The starting design was a 68-residue helical minibinder with no settled position on its target, a response regulator receiver domain-containing protein from Oxalobacteraceae. All structures and binding effects described here were predicted by calculation, and none was measured in a laboratory.

Target sequence: MDQSTPTKRILIIDDNRQAADVAAELLSLYGYQTAVAYNGAEGLQSANDLAPDVILLDLGMPGMDGFQVAAALRAQPQFADLALVAFTAWGDKGTRQRTQDAGFDQHITKPAGMEEILRAIGTACDMRASFARKIA

Starting binder sequence: MSRKELLRWAERIKQRLKYLLIKIAKKNGVIFDEKFFEREVKEFVKKPFTQNEFLPFLYDVSKRSLYQ

The predicted pose of the binder on its target:
């Protein structure tokens, strides 16, 4: 690991505990720091505690769903640079439009391979870096 | 990376992930099919592969190794 580049922090929010844990461990092998939350409320608390660079967020969680989590995050100025990646079984045009409107930077339809996940994370981070440059 | 170095790396990653899958299975009250996991990894590494191919394979096989 090159010490000149800060390690990116990824929070995975998904009520499928096994899938979330496996994804987190595999992403850590790619050099990310990872954390998991298994529901929307835990996810919001973890986001405040950890200040992640990227959140992988399942939309179809019971109780507080992923759209509600995204809305809560985007309402907070400290998360303006946060990259949000939707990771969901729903891939239809309606859902993709909803994720775009809710402020997600990328949308991954399950099932997805690790390469697609890594590409989406990279693209979302690049979009946030580009957005910050335009404002400055 | 030599094939010998790649196989050592793959074995380290497999063992770390196997340990975590056992913990995940216990935590969630589900079955980890260790024999299936070991067999799938053994078959995968018999042929030439890269690190970029191994980790996505592990992600897939890990999910298929956990069930209720």

The first round put tyrosine in place of Arg16, in the binder's first helix, and histidine in place of Leu66, in a loop near its C-terminus. The pair scored below the starting design. Neither version could be placed reliably on the target, so contacts offered no explanation, and the effects of the two substitutions could not be separated.

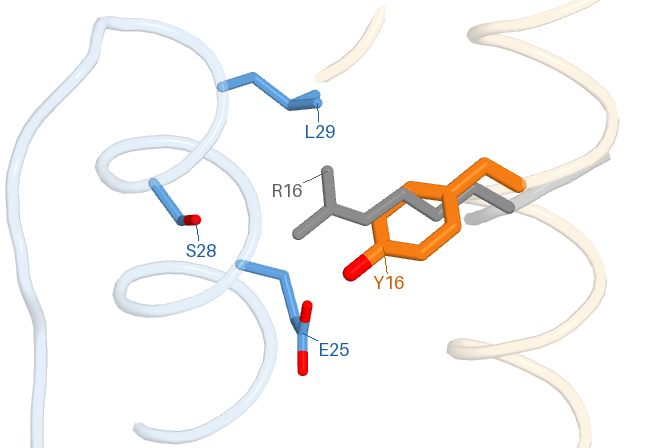
Tyrosine in place of binder Arg16, with the old side chain in gray, the new one in orange, and target Glu25, Ser28 and Leu29 in blue. Each close-up shows one of several predicted models, with close polar atoms joined by dashes; the description keeps to bonds found in a majority of the models.

Arginine in place of Tyr59, in the binder's third helix, was also disfavored relative to the start. It exchanged an aromatic ring for a flexible, charged side chain, which may have cost some nonpolar surface, but the binding position remained uncertain.

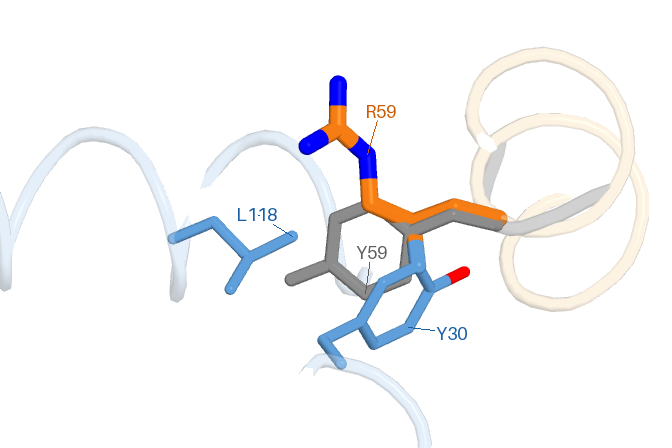
Arginine in place of Tyr59, with target Tyr30 and Leu118 and the old binder laid onto the new pose.

The third round tried leucine in place of Val30, in the loop after the binder's first helix, and scored below the start. The side chain grew by one carbon and stayed hydrophobic. With no dependable pose before or after, the reason was unclear.

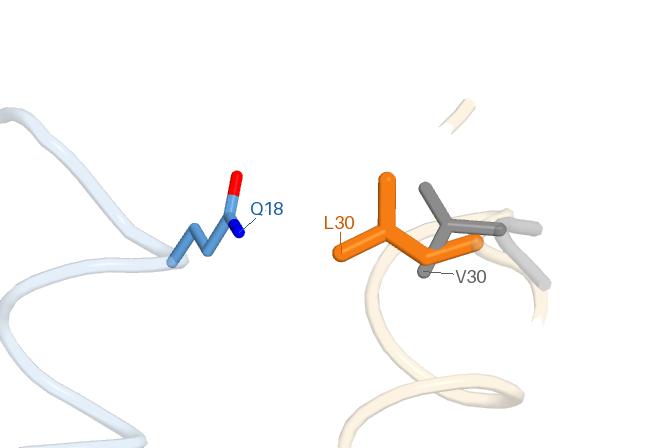
Leucine in place of Val30, with target Gln18 and the old binder superimposed on the new pose.

Next came valine in place of Leu58, in the binder's third helix, which the calculation disfavored. Valine branches close to the backbone and generally suits a helix less well than leucine. That was only a possible cause, since the binder still had no clear position, and the starting design remained the best so far.

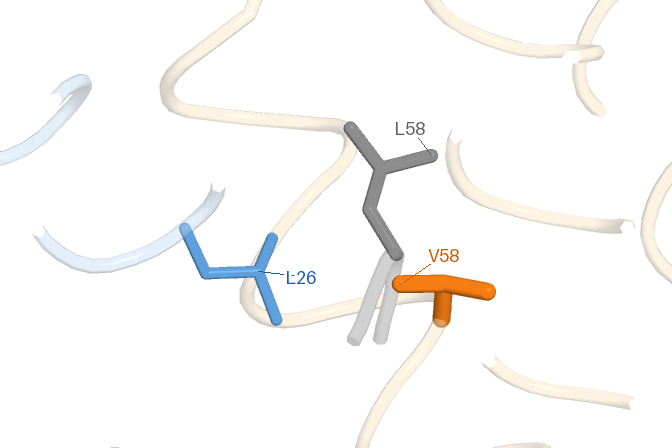
Valine in place of Leu58, shown with target Leu26.

In the fifth round, leucine in place of Lys63, also in the binder's third helix, scored far above the start. The binder now took a well-defined position, with Leu63 resting against target Ala19 and Val22. These small nonpolar residues lie one turn apart on a target helix, and leucine could probably cover them without the cost of burying a lysine's charge. The substitution was carried forward.

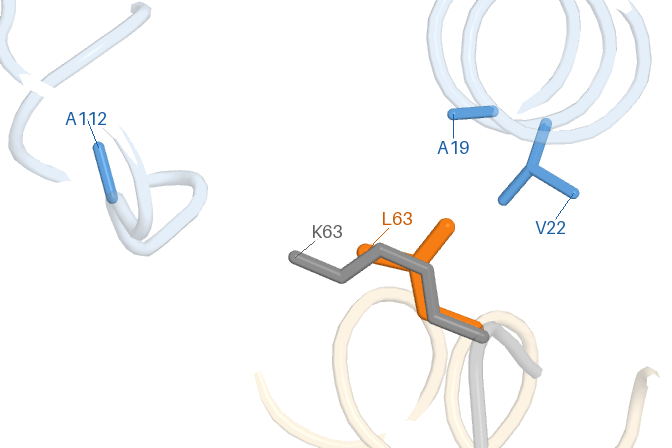
Leucine in place of Lys63, shown with target Ala19, Val22 and Ala112.

The sixth round combined valine in place of Ile24 with valine in place of Leu58, and fell far below the best design so far. Ile24, in the binder's first helix, had lain against target Gln18, Asp21 and Val22, while binder Leu58 had only grazed target Leu26. With both shortened, the pose became uncertain. Lost packing at position 24 was a plausible cause, but Val58 had already been disfavored alone, so either could have contributed.

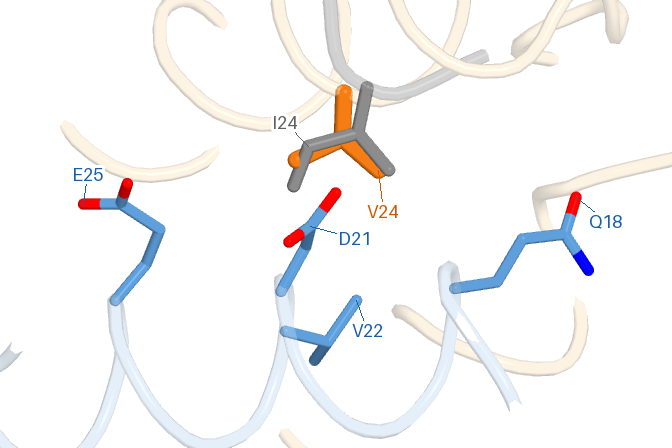
Valine in place of Ile24, shown with target Gln18, Asp21, Val22 and Glu25.

Valine in place of Leu17 together with tyrosine in place of Leu20, both in the binder's first helix, was favored in the seventh round. Position 17 touched target Leu26 before and after, and position 20 likewise stayed against target Glu25. The unchanged partners did not explain the gain, and neither substitution could be credited separately. Both joined Leu63 in the best design so far.

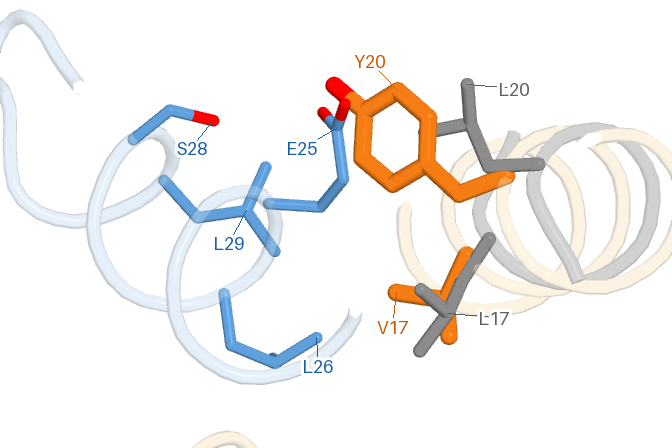
Tyrosine in place of Leu20 and valine in place of Leu17, shown with target Glu25, Leu26, Ser28 and Leu29.

Arginine in place of Tyr19 scored about level with that design. Neither side chain at this position in the binder's first helix made a lasting contact with the target, which probably explains why so large a change in chemistry mattered so little. Tyr19 was kept.

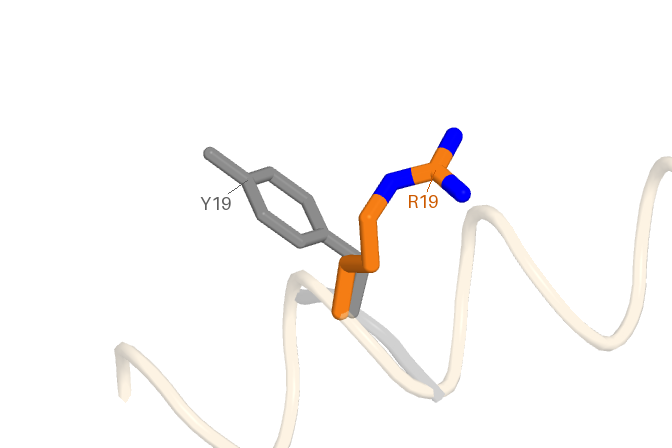
Arginine in place of Tyr19, with no target residue near enough to be drawn.

The ninth round put proline in place of Ile24 and glutamate in place of Asn28, and the calculation strongly disfavored the result. Binder Ile24 had covered target Gln18, Asp21 and Val22, while Asn28, a turn further along, had hydrogen-bonded to target Arg17 and Asp21. The variant could not be positioned with confidence. Proline tends to break a helix, and glutamate may have been repelled by target Asp21, but this round could not distinguish those effects.

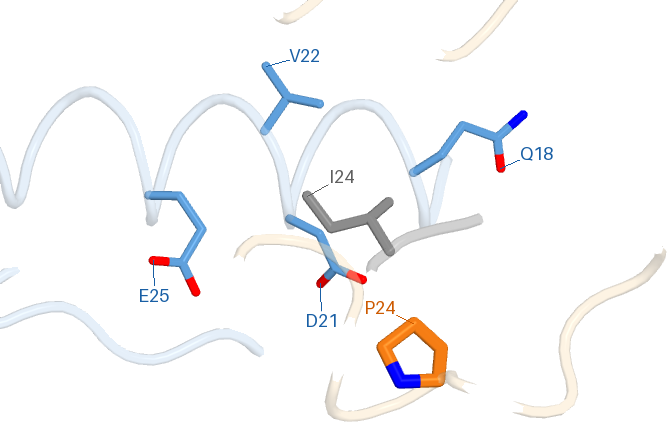
Proline in place of Ile24, with the variant laid onto the earlier design's pose beside target Gln18, Asp21, Val22 and Glu25.

Leucine in place of Val30 returned in the tenth round and scored far below the best design so far. The valine had only brushed target Gln18, yet with leucine the binder lost its defined position. So light a contact hardly accounted for the drop. Since leucine was disfavored in both backgrounds, the binder's loop may have accommodated valine's compact shape better.

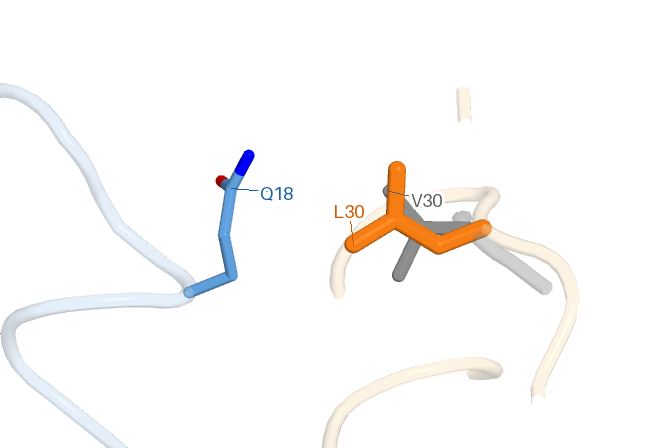
Leucine in place of Val30, shown with target Gln18.

With tyrosine in place of Val17, the eleventh round also landed far below the best design so far. Binder Val17 had sat against target Leu26, whereas the tyrosine variant had no reliable pose. Both leucine and valine had fitted at this position, which suggested that a large, rigid ring with a polar tip was too much for the space.

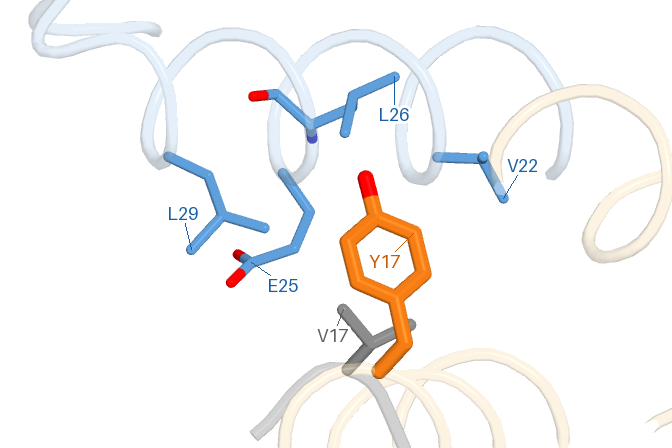
Tyrosine in place of Val17, shown with target Val22, Glu25, Leu26 and Leu29.

Aspartate in place of Leu63 was strongly disfavored in the twelfth round. The binder's leucine had covered target Ala19 and Val22, and without it the placement became uncertain again. Lysine and aspartate carry opposite charges, yet both fared far worse than leucine here. The simplest reading was that this nonpolar patch suited a hydrophobic partner and tolerated neither charge.

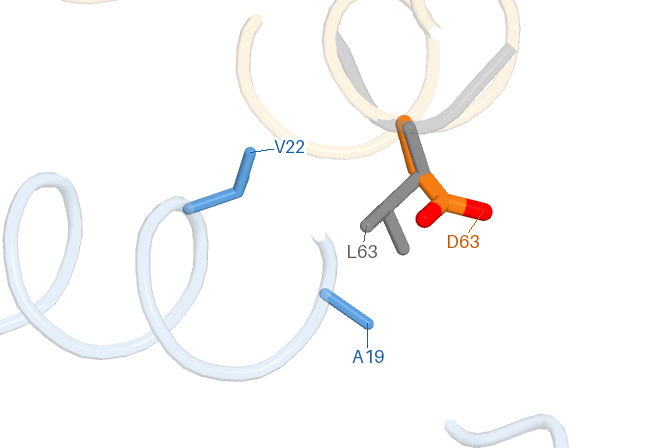
Aspartate in place of Leu63, with the variant superimposed on the earlier design's pose beside target Ala19 and Val22.

The thirteenth round paired lysine in place of Val30 with glutamate in place of Leu55, and scored far below the best design so far. Leu55, in the binder's third helix, had leaned on target Tyr30, and binder Val30 had lightly touched target Gln18. No trustworthy pose remained. Each substitution put a charge where a hydrophobic side chain had been, so either or both could have been responsible.

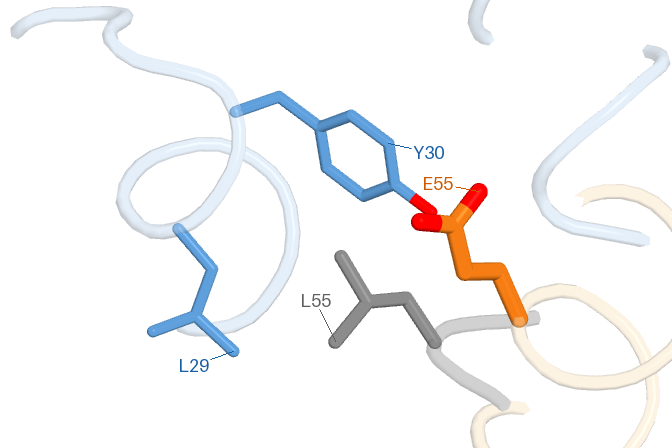
Glutamate in place of Leu55, shown with target Leu29 and Tyr30.

Leucine in place of Asn28, tried alone in the fourteenth round, was heavily disfavored. This time the binder kept a defined position. Its asparagine had rested against target Arg17 and hydrogen-bonded to both Arg17 and Asp21, whereas leucine lay against target Arg17 and Gln18 without those bonds. Target Gln18 also gained packing from binder Val30 and lost it from Ile24. Nonpolar contact apparently could not replace hydrogen bonding at this charged part of the target.

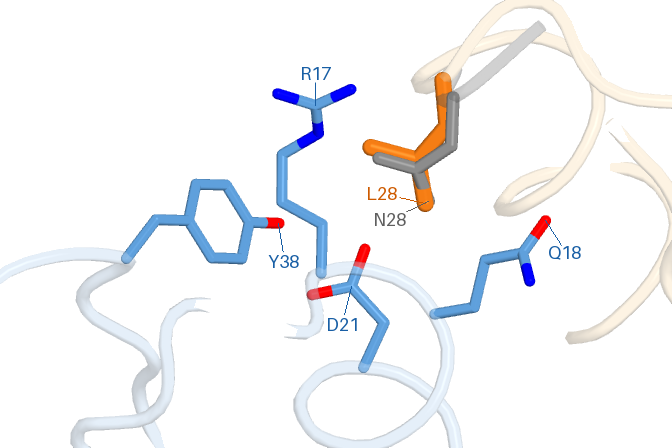
Leucine in place of Asn28, shown with target Arg17, Gln18, Asp21 and Tyr38.

In the fifteenth round, valine in place of Leu21 and histidine in place of Lys27 together scored far below the best design so far. Both lay in the binder's first helix. Leu21 had made only marginal contact with target Val22, but Lys27 had formed a salt bridge with target Asp21 and had both hydrogen-bonded to and lain against target Tyr38. The variant's pose was unresolved. Histidine, shorter and mostly uncharged, would struggle to reproduce those interactions, although the valine might also have disturbed the binder's own packing.

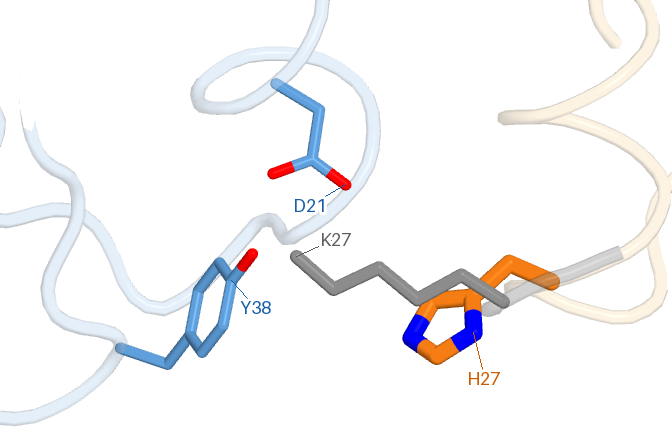
Histidine in place of Lys27, shown with target Asp21 and Tyr38.

Alanine in place of Tyr20 scored above the best design so far in the sixteenth round. The small side chain still touched target Glu25, as tyrosine had, and binder Arg16, one helical turn away, gained a salt bridge to Glu25 and a hydrogen bond to target Ser28. Removing the ring probably gave the arginine room to reach these polar partners. Ala20 was carried forward with Val17 and Leu63.

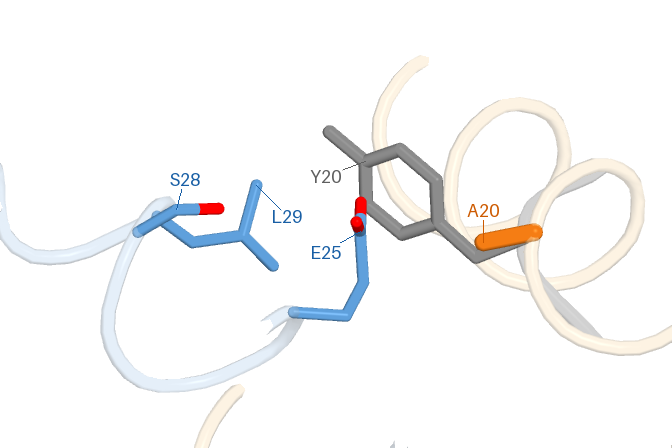
Alanine in place of Tyr20, shown with target Glu25, Ser28 and Leu29.

Serine in place of Val17 followed, and the calculation strongly disfavored it. In the Ala20 design, the binder's valine had only skimmed target Leu26 and Leu29, yet the serine variant had no settled position. Those faint contacts did not explain so large a loss. A small polar residue may have left a gap in nonpolar surroundings or loosened the binder's own fold, and Val17 was retained.

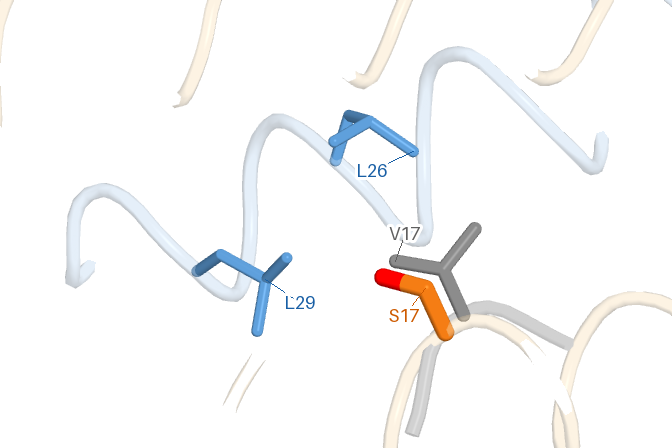
Serine in place of Val17, shown with target Leu26 and Leu29.

The best design overall came from the sixteenth round, with valine in place of Leu17, alanine in place of Leu20 and leucine in place of Lys63. It scored far above the starting design, and its interface was predicted with confidence.

Final binder sequence: MSRKELLRWAERIKQRVKYALIKIAKKNGVIFDEKFFEREVKEFVKKPFTQNEFLPFLYDVSLRSLYQ

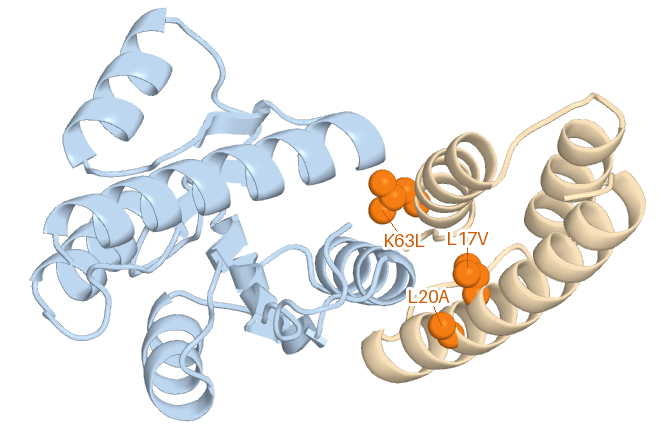
The whole final complex, with the target in pale blue, the binder in pale orange and the side chains that differ from the start as orange spheres.

Against this target, the predictions favored a binder whose third helix supplied a hydrophobic face. Binder Leu63 covered target Ala19 and Val22, and scored far above either charged residue tried there. Binder Tyr59 spanned target Val22, Ala23, Leu26, Gly113, Met114 and Ile117, a site well suited to a large aromatic side chain. Binder Leu55 met target Leu29 and Tyr30, while binder Pro56, which was never varied, met Met114 and Glu115 of the target. From the binder's loops, Val30 and Leu66 rested against target Gln18.

Along the binder's first helix, the predictions favored polar partners for the target's charged residues: Arg16 for target Glu25 and Ser28, Lys27 for target Asp21 and Tyr38, and Asn28 for target Arg17 and Asp21. Among these, binder Ile24 supplied packing, position 17 did best with a modest aliphatic side chain, and a small residue at position 20 appeared to leave room for Arg16. The evidence for binder positions 16, 24, 27, 55 and 66 came from modelled contacts and paired substitutions, so their individual importance was less certain.

The calculations argued against charge on the binder's hydrophobic face, tyrosine or serine at position 17, leucine at position 30, and trading the hydrogen bonds of Asn28 for nonpolar contact. They favored covering the target's nonpolar patch with hydrophobic side chains while leaving polar ones free to reach the charges beside it.